Changes to an antibody Fv against a Clostridium bacteriophage head-tail adaptor

The target is a bacteriophage head-tail adaptor from Clostridium, or possibly one domain of it: MFSYFYNKEVYTITKTKVKNDLGQLVESYSKDKSFKADIQSLTEKSMTRTWGRNLEATLEMYTDIALKVDDIVLYNNETYVIEARVNWDSYSIYALKECDINVTK

The starting Fv has a heavy chain (HC) and a light chain (LC), each numbered sequentially: VH: EVKLQESGGGLVQPGGSLKLSCATSGFTVSDYWMYWVRQTPEKRLEWVAYIKQGSDTTYYPDTVKGRFTISRDNAKNTLYLQMSRLKSEDTAMYYCARADSPSELLYWGQGTTVTVSS VL: DIVLTQSPSSLSASLGDTITITCHASQNVYNFLSWYQQKPGNIPKLLIYKASNLLTGVPSRFSGSGSGTGFTLTISSLQPEDIATYYCQQLLRRPHTFGGGTKLEIK

All structures and binding changes described here come from a computer model's assessment of predicted interfaces, and none is measured.

The first mutant changes Y to S at HC position 107, in CDR-H3, and ranks about level with the starting design, which remains the current lead. The tyrosine only grazes target D21 and L22, and the serine still grazes D21, so the ring appears to contribute little. Nearby, HC R98 loses its salt bridge to target D21, while HC V2 gains packing against that residue.

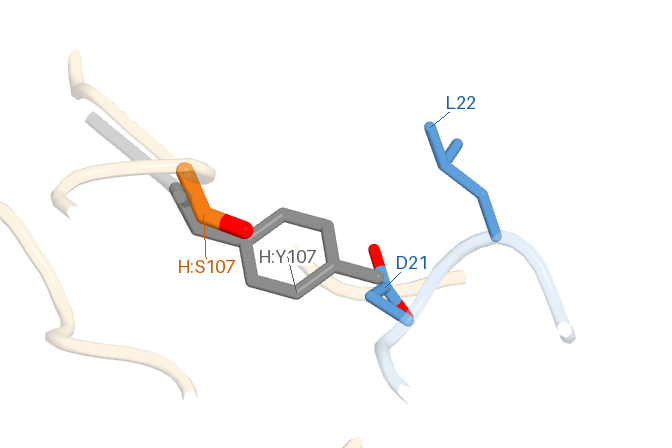
Y to S at HC position 107 beside target D21 and L22, with the old side chain gray, the new one orange and target residues blue. Here and below, any dashes link polar atoms that lie close in one sampled model; the text follows the consensus of the predictions, so the two can differ.

Changing R to K at LC position 93, in CDR-L3, has no appreciable effect on predicted binding and is not kept. The arginine forms a salt bridge with target E56 and hydrogen-bonds to the E98 backbone, but also lies against the like-charged K97. The lysine makes no lasting contact, so attraction and repulsion may be lost together.

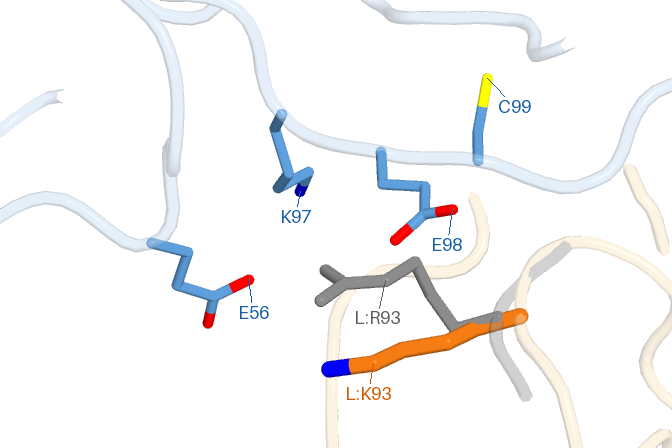
R to K at LC position 93, with target E56, K97, E98 and C99.

The next mutant combines S to L at HC position 103 with L to N at LC position 54, T to Y at LC position 56 and R to Q at LC position 94. It ranks far worse, and the model cannot place it reliably. In the current lead, LC R94 forms salt bridges with target E78, E98 and D100, which neutral glutamine cannot reproduce. HC S103 hydrogen-bonds to the target D100 backbone and both CDR-L2 residues bond to target Q24, so several losses could contribute.

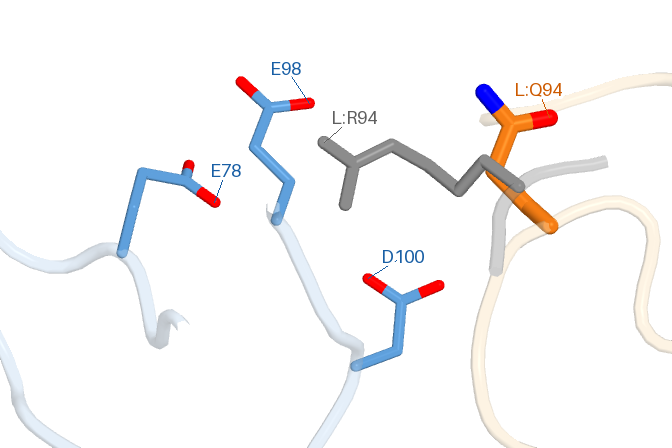
R to Q at LC position 94, with target E78, E98 and D100.

Y to N at HC position 50, Y to E at HC position 59, R to Y at HC position 98 and K to M at LC position 50 are together predicted to impair binding severely. No dependable binding mode emerges. The original residues all engage target carboxylates: the tyrosines hydrogen-bond to D100 and E78, the arginine pairs with D21 and the lysine with E27. Removing positive charge and adding a glutamate near target E78 plausibly suits this acidic surface poorly.

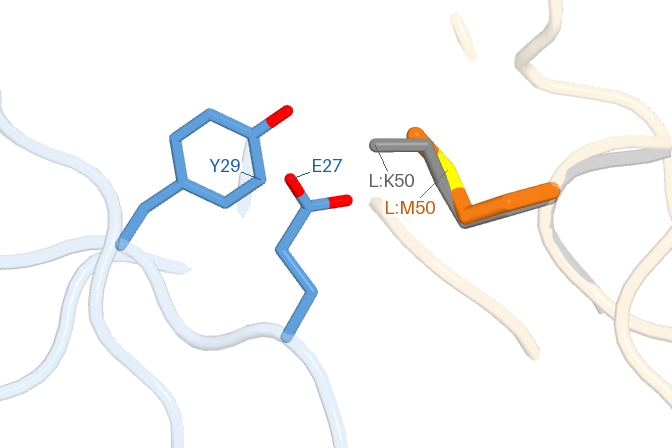
K to M at LC position 50, overlaid on the earlier pose, with target E27 and Y29.

With S to D at HC position 55, Y to E at LC position 30, L to F at LC position 55 and R to I at LC position 93, the modelled interface deteriorates sharply. Its geometry becomes uncertain. LC Y30 originally hydrogen-bonds to target D70 and packs against V81, so a glutamate there could be repelled by D70. That effect cannot be separated from those at HC 55 near target N77, LC 55 against L22, or LC 93 beside E56.

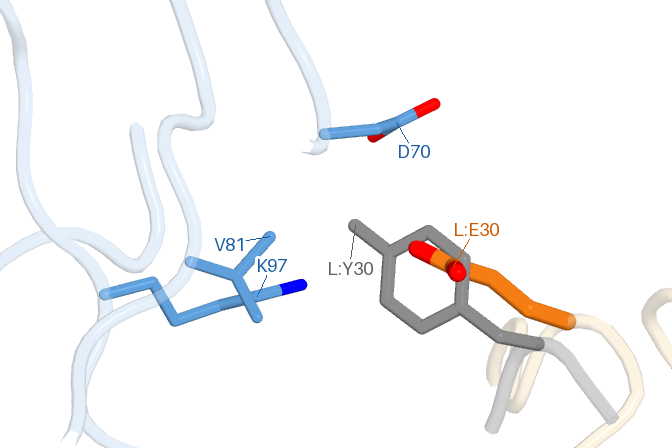
Y to E at LC position 30, overlaid on the earlier pose, with target D70, V81 and K97.

A mutant confined to the LC carries Y to W at position 49, L to D at 91, R to Y at 93 and R to T at 94. By the model it is much less likely to bind, and it has no well-defined pose. CDR-L3 loses both arginines and gains an aspartate close to target D100, probably turning attraction into repulsion. The tryptophan may also disturb the packing of framework residue LC Y49 on target V26.

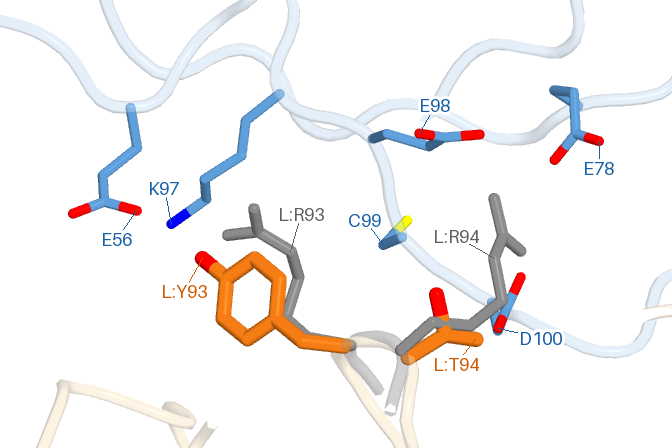
R to Y at LC position 93 and R to T at LC position 94, overlaid on the earlier pose, with target E56, E78 and K97 to D100.

Combining Y to S at HC position 32, Y to A at LC position 49, L to M at LC position 92 and R to G at LC position 94 is predicted to destabilize the complex greatly. The model settles on no clear arrangement. HC Y32 has no persistent contact to lose, but alanine removes the ring resting on target V26, and glycine removes the charge facing target E78, E98 and D100. The methionine's share is unknown.

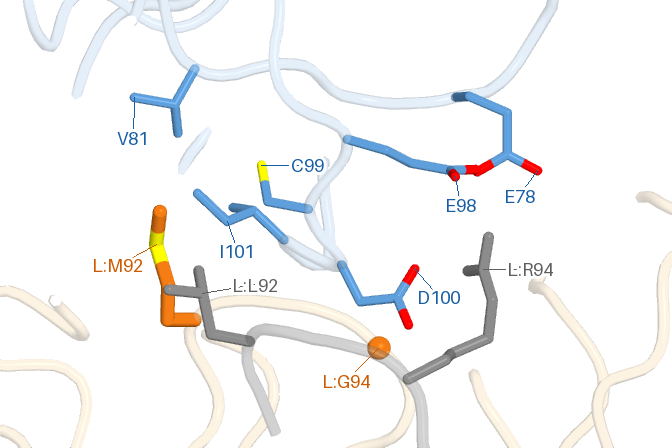
L to M at LC position 92 and R to G at LC position 94, overlaid on the earlier pose, with target E78, V81 and E98 to I101.

On its own, L to P at LC position 92 ranks far worse. The leucine packs against target C99 and I101 while its backbone hydrogen-bonds to that of D100. Proline offers less reach and restricts the backbone, so it may spoil the fit of CDR-L3, although the mutant's pose is too uncertain to show how.

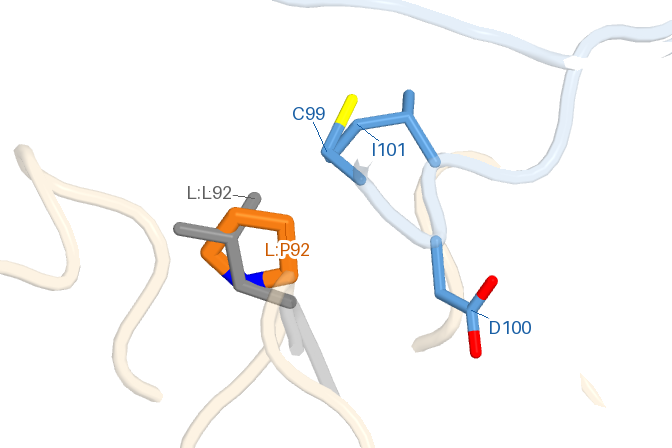
L to P at LC position 92, with target C99, D100 and I101.

The modelled interface improves when Y to R at HC position 59 and Y to S at HC position 107 accompany Y to M at LC position 30 and L to I at LC position 91. This mutant becomes the current lead. In CDR-H2, HC R59 replaces a hydrogen bond to target E78 with a salt bridge, while HC K52 loses its own bridge to E78. LC M30 keeps the packing on target D70 and V81 without the tyrosine's hydrogen bond, and LC I91 lightly touches target D100 and I101. The serine was neutral alone, but no single change can be credited with the gain.

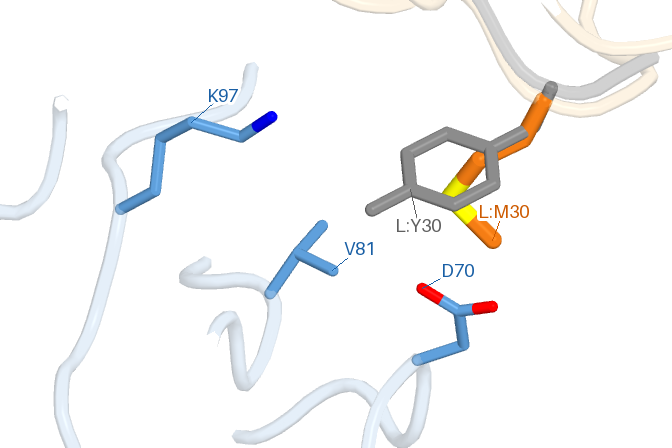
Y to M at LC position 30, with target D70, V81 and K97.

On this background, R to K at LC position 93 leaves the ranking essentially unchanged and is set aside. The contacts with target E56, K97 and E98 again disappear, and the lysine only brushes target D100. The arginine's contacts evidently bring little net benefit over lysine.

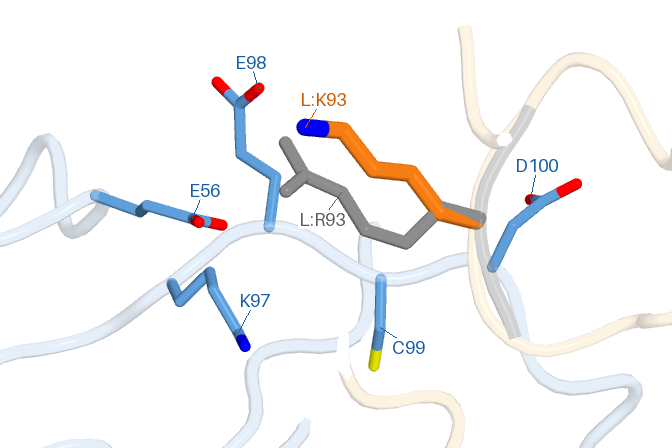
R to K at LC position 93, with target E56 and K97 to D100.

Three CDR-H3 changes, R to M at HC position 98, D to F at 100 and L to Y at 106, come with L to I at LC position 55. The combination is predicted to impair binding. HC F100 packs on target V18, N20 and V26, and HC Y106 on L22 and V26. However, the HC 98 salt bridge to target D21 is lost, as are the backbone hydrogen bonds from LC L54 and T56 to target Q24. The added packing apparently does not compensate.

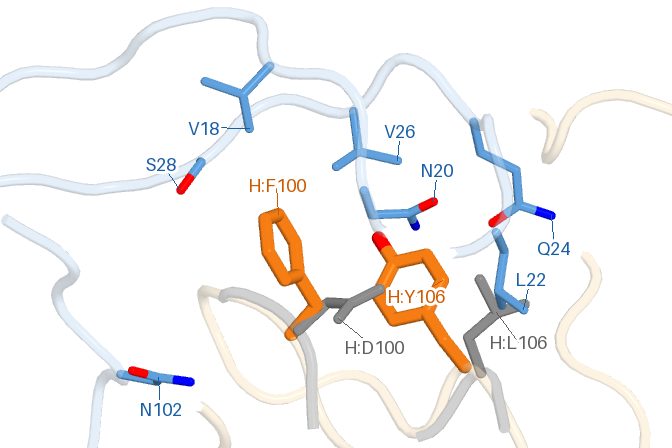
D to F at HC position 100 and L to Y at HC position 106, with target residues including V18, N20, L22 and V26.

A single change of E to L at HC position 104, in CDR-H3, is predicted to stabilize the complex and is carried into the current lead. The glutamate has no stable partner on the target, whereas leucine packs against target V26. The gain probably comes from covering a hydrophobic side chain and removing an unpaired negative charge near an acidic surface. HC D100 also gains a hydrogen bond to target N20, and LC Y49 one to the target E27 backbone, although LC L54 loses its bond to Q24.

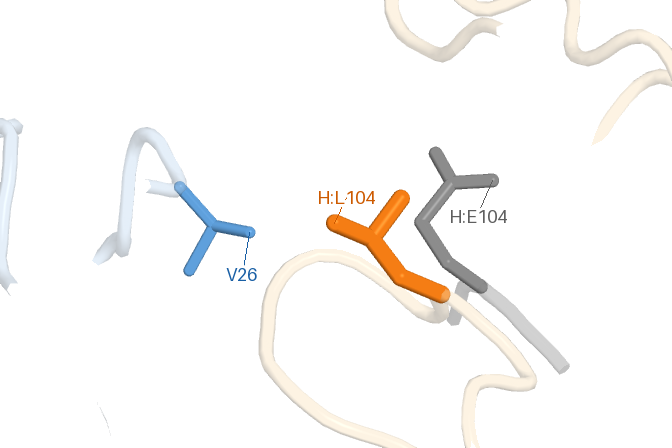
E to L at HC position 104, with target V26.

Changing the LC from M to S at position 30, I to S at 91, L to P at 92 and H to L at 96 gives a mutant that ranks far worse. Its placement is unresolved. The proline is already unfavorable alone. In addition, leucine cannot keep the hydrogen bond from LC H96 to target D100, and serine is probably too short to replace LC M30 against target D70 and V81.

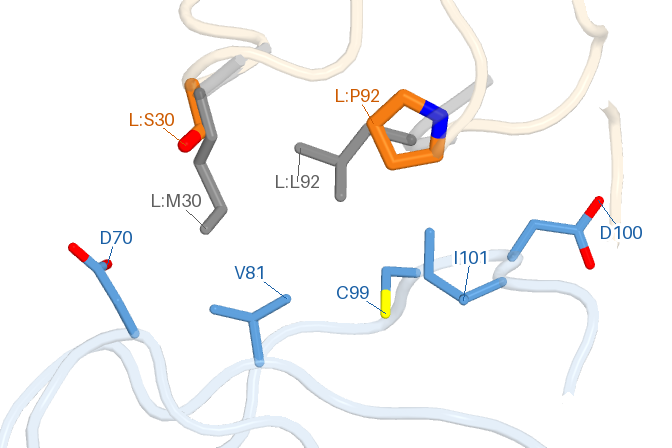
L to P at LC position 92 and M to S at LC position 30, overlaid on the earlier pose, with target D70, V81 and C99 to I101.

S to I at HC position 101 makes the Fv much less likely to bind, by the model. This CDR-H3 serine lies against target S28 and N102 and hydrogen-bonds to the backbones of Y29 and N102. Isoleucine packs on target V18 and S28 but makes neither bond, and HC K52 and Q53 lose their bonds to the target N77 and V103 backbones. The site appears to need a small polar side chain.

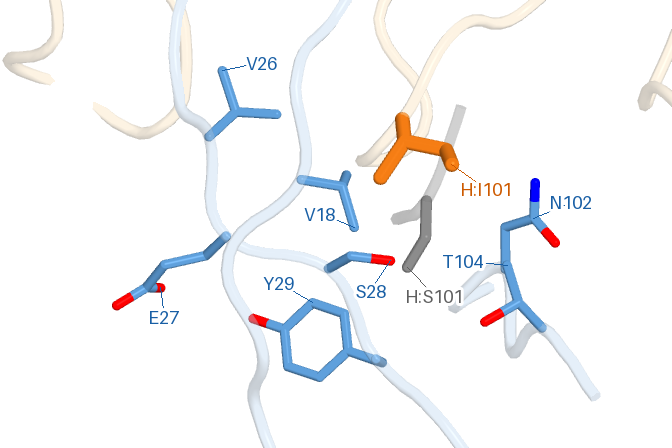
S to I at HC position 101, with target residues including V18, S28, Y29 and N102.

For S to Q at HC position 101, together with M to R at LC position 30, F to S at LC position 32 and T to S at LC position 56, the modelled interface deteriorates markedly. Glutamine bonds to target N102 but, like isoleucine, misses the Y29 backbone. LC R30 gains a salt bridge to target D70 while giving up V81, and LC S56 keeps its Q24 contacts. LC S32 loses all the phenylalanine's packing on target Y29, I72 and I101, a plausible part of the cost.

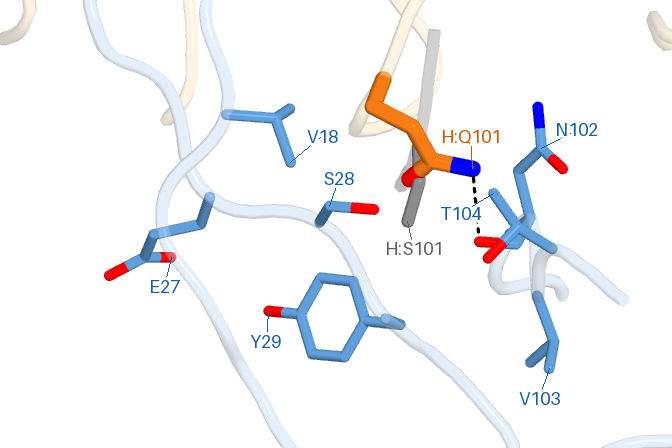
S to Q at HC position 101, with target residues including S28, Y29, N102 and T104.

A large drop in predicted binding follows D to L at HC position 100, and the model finds no trustworthy pose. In the current lead the aspartate hydrogen-bonds to target N20, which leucine cannot do. It may also help shape CDR-H3. The earlier mutant with phenylalanine here also ranked worse, though less severely and among other changes.

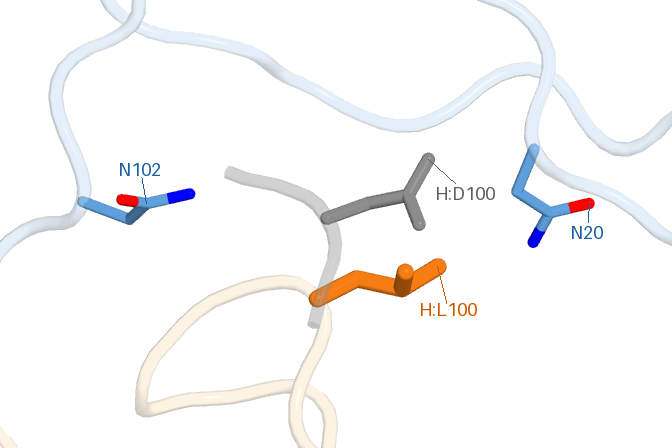
D to L at HC position 100, with target N20 and N102.

Another mutant changes F to L at HC position 27, Q to L at HC position 53, F to L at LC position 32 and R to L at LC position 94. It ranks far below the current lead, with no reliable orientation. HC F27 hardly reaches target D21, but the other changes remove the side chain that bonds to the target V103 backbone, the ring against Y29, I72 and I101, and the charge paired with E78 and D100. Their separate costs are unknown.

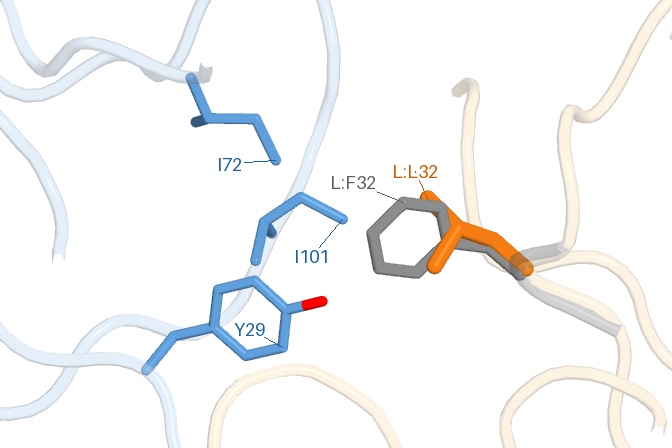
F to L at LC position 32, overlaid on the earlier pose, with target Y29, I72 and I101.

Y to P at HC position 32, W to Y at HC position 33, S to T at HC position 103 and L to P at LC position 92 are jointly predicted to destabilize the complex strongly. In CDR-H1, HC P32 loses a hydrogen bond to target D21, and HC Y33 lacks the tryptophan's I101 packing and N102 hydrogen bond, although HC T103 now packs on both residues. LC P92 keeps the backbone bond to target D100 but loses C99. Proline's penalty there may therefore reflect packing or loop shape more than that bond.

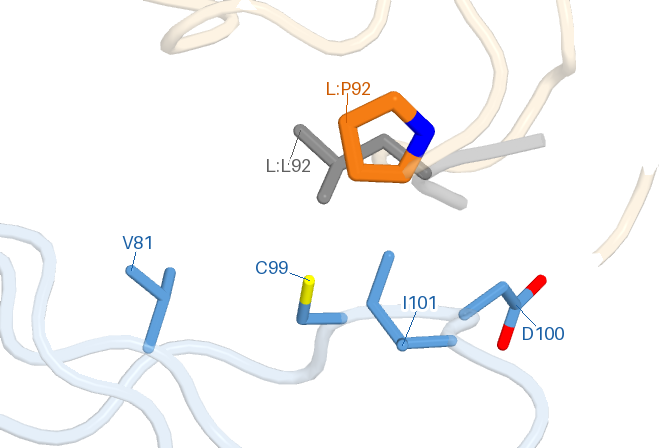
L to P at LC position 92, with target V81, C99, D100 and I101.

The best design overall carries Y to R at HC position 59, E to L at HC position 104, Y to S at HC position 107, Y to M at LC position 30 and L to I at LC position 91. It ranks far better than the start, and its interface is predicted with confidence.

Its sequence is: VH: EVKLQESGGGLVQPGGSLKLSCATSGFTVSDYWMYWVRQTPEKRLEWVAYIKQGSDTTRYPDTVKGRFTISRDNAKNTLYLQMSRLKSEDTAMYYCARADSPSLLLSWGQGTTVTVSS VL: DIVLTQSPSSLSASLGDTITITCHASQNVMNFLSWYQQKPGNIPKLLIYKASNLLTGVPSRFSGSGSGTGFTLTISSLQPEDIATYYCQQILRRPHTFGGGTKLEIK

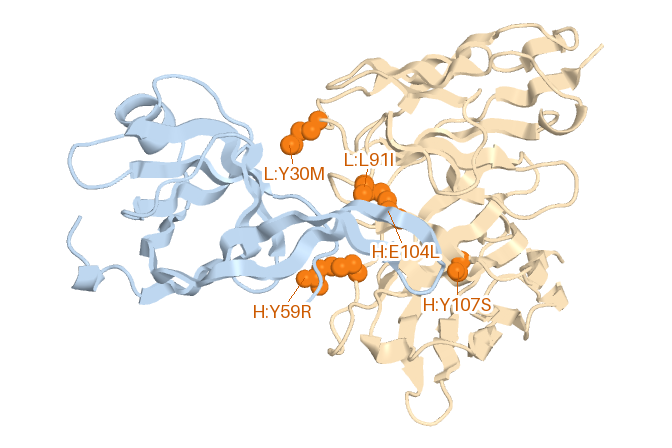
The whole final complex, with the target pale blue, the Fv pale orange and side chains that differ from the start as orange spheres.

The predictions favor a binder that meets this target's acidic residues with positive charges and hydrogen-bond donors. LC R94 and HC R59 face target E78, while LC R94, LC H96 and HC Y50 surround target D100. HC R98 pairs with target D21, and LC K50 with E27. Hydrophobic side chains are favored where the target offers nonpolar surface: HC L104 and LC Y49 on V26, LC F32 on Y29, I72 and I101, HC W33 on I101, LC L92 on C99, and LC M30 on V81.

Single changes give the firmest guidance, favoring leucine at HC 104 and LC 92, a small polar serine at HC 101 and aspartate at HC 100. HC 107 tolerates serine, and LC 93 accepts either arginine or lysine. The predictions argue against proline at LC 92 and against trading the hydrogen bonds at HC 100 and 101 for hydrophobic bulk. Less certainly, because these changes occur only in combinations, they also argue against removing the charge at LC 94, losing the ring at LC 32, or placing carboxylates opposite target D70, E78 and D100.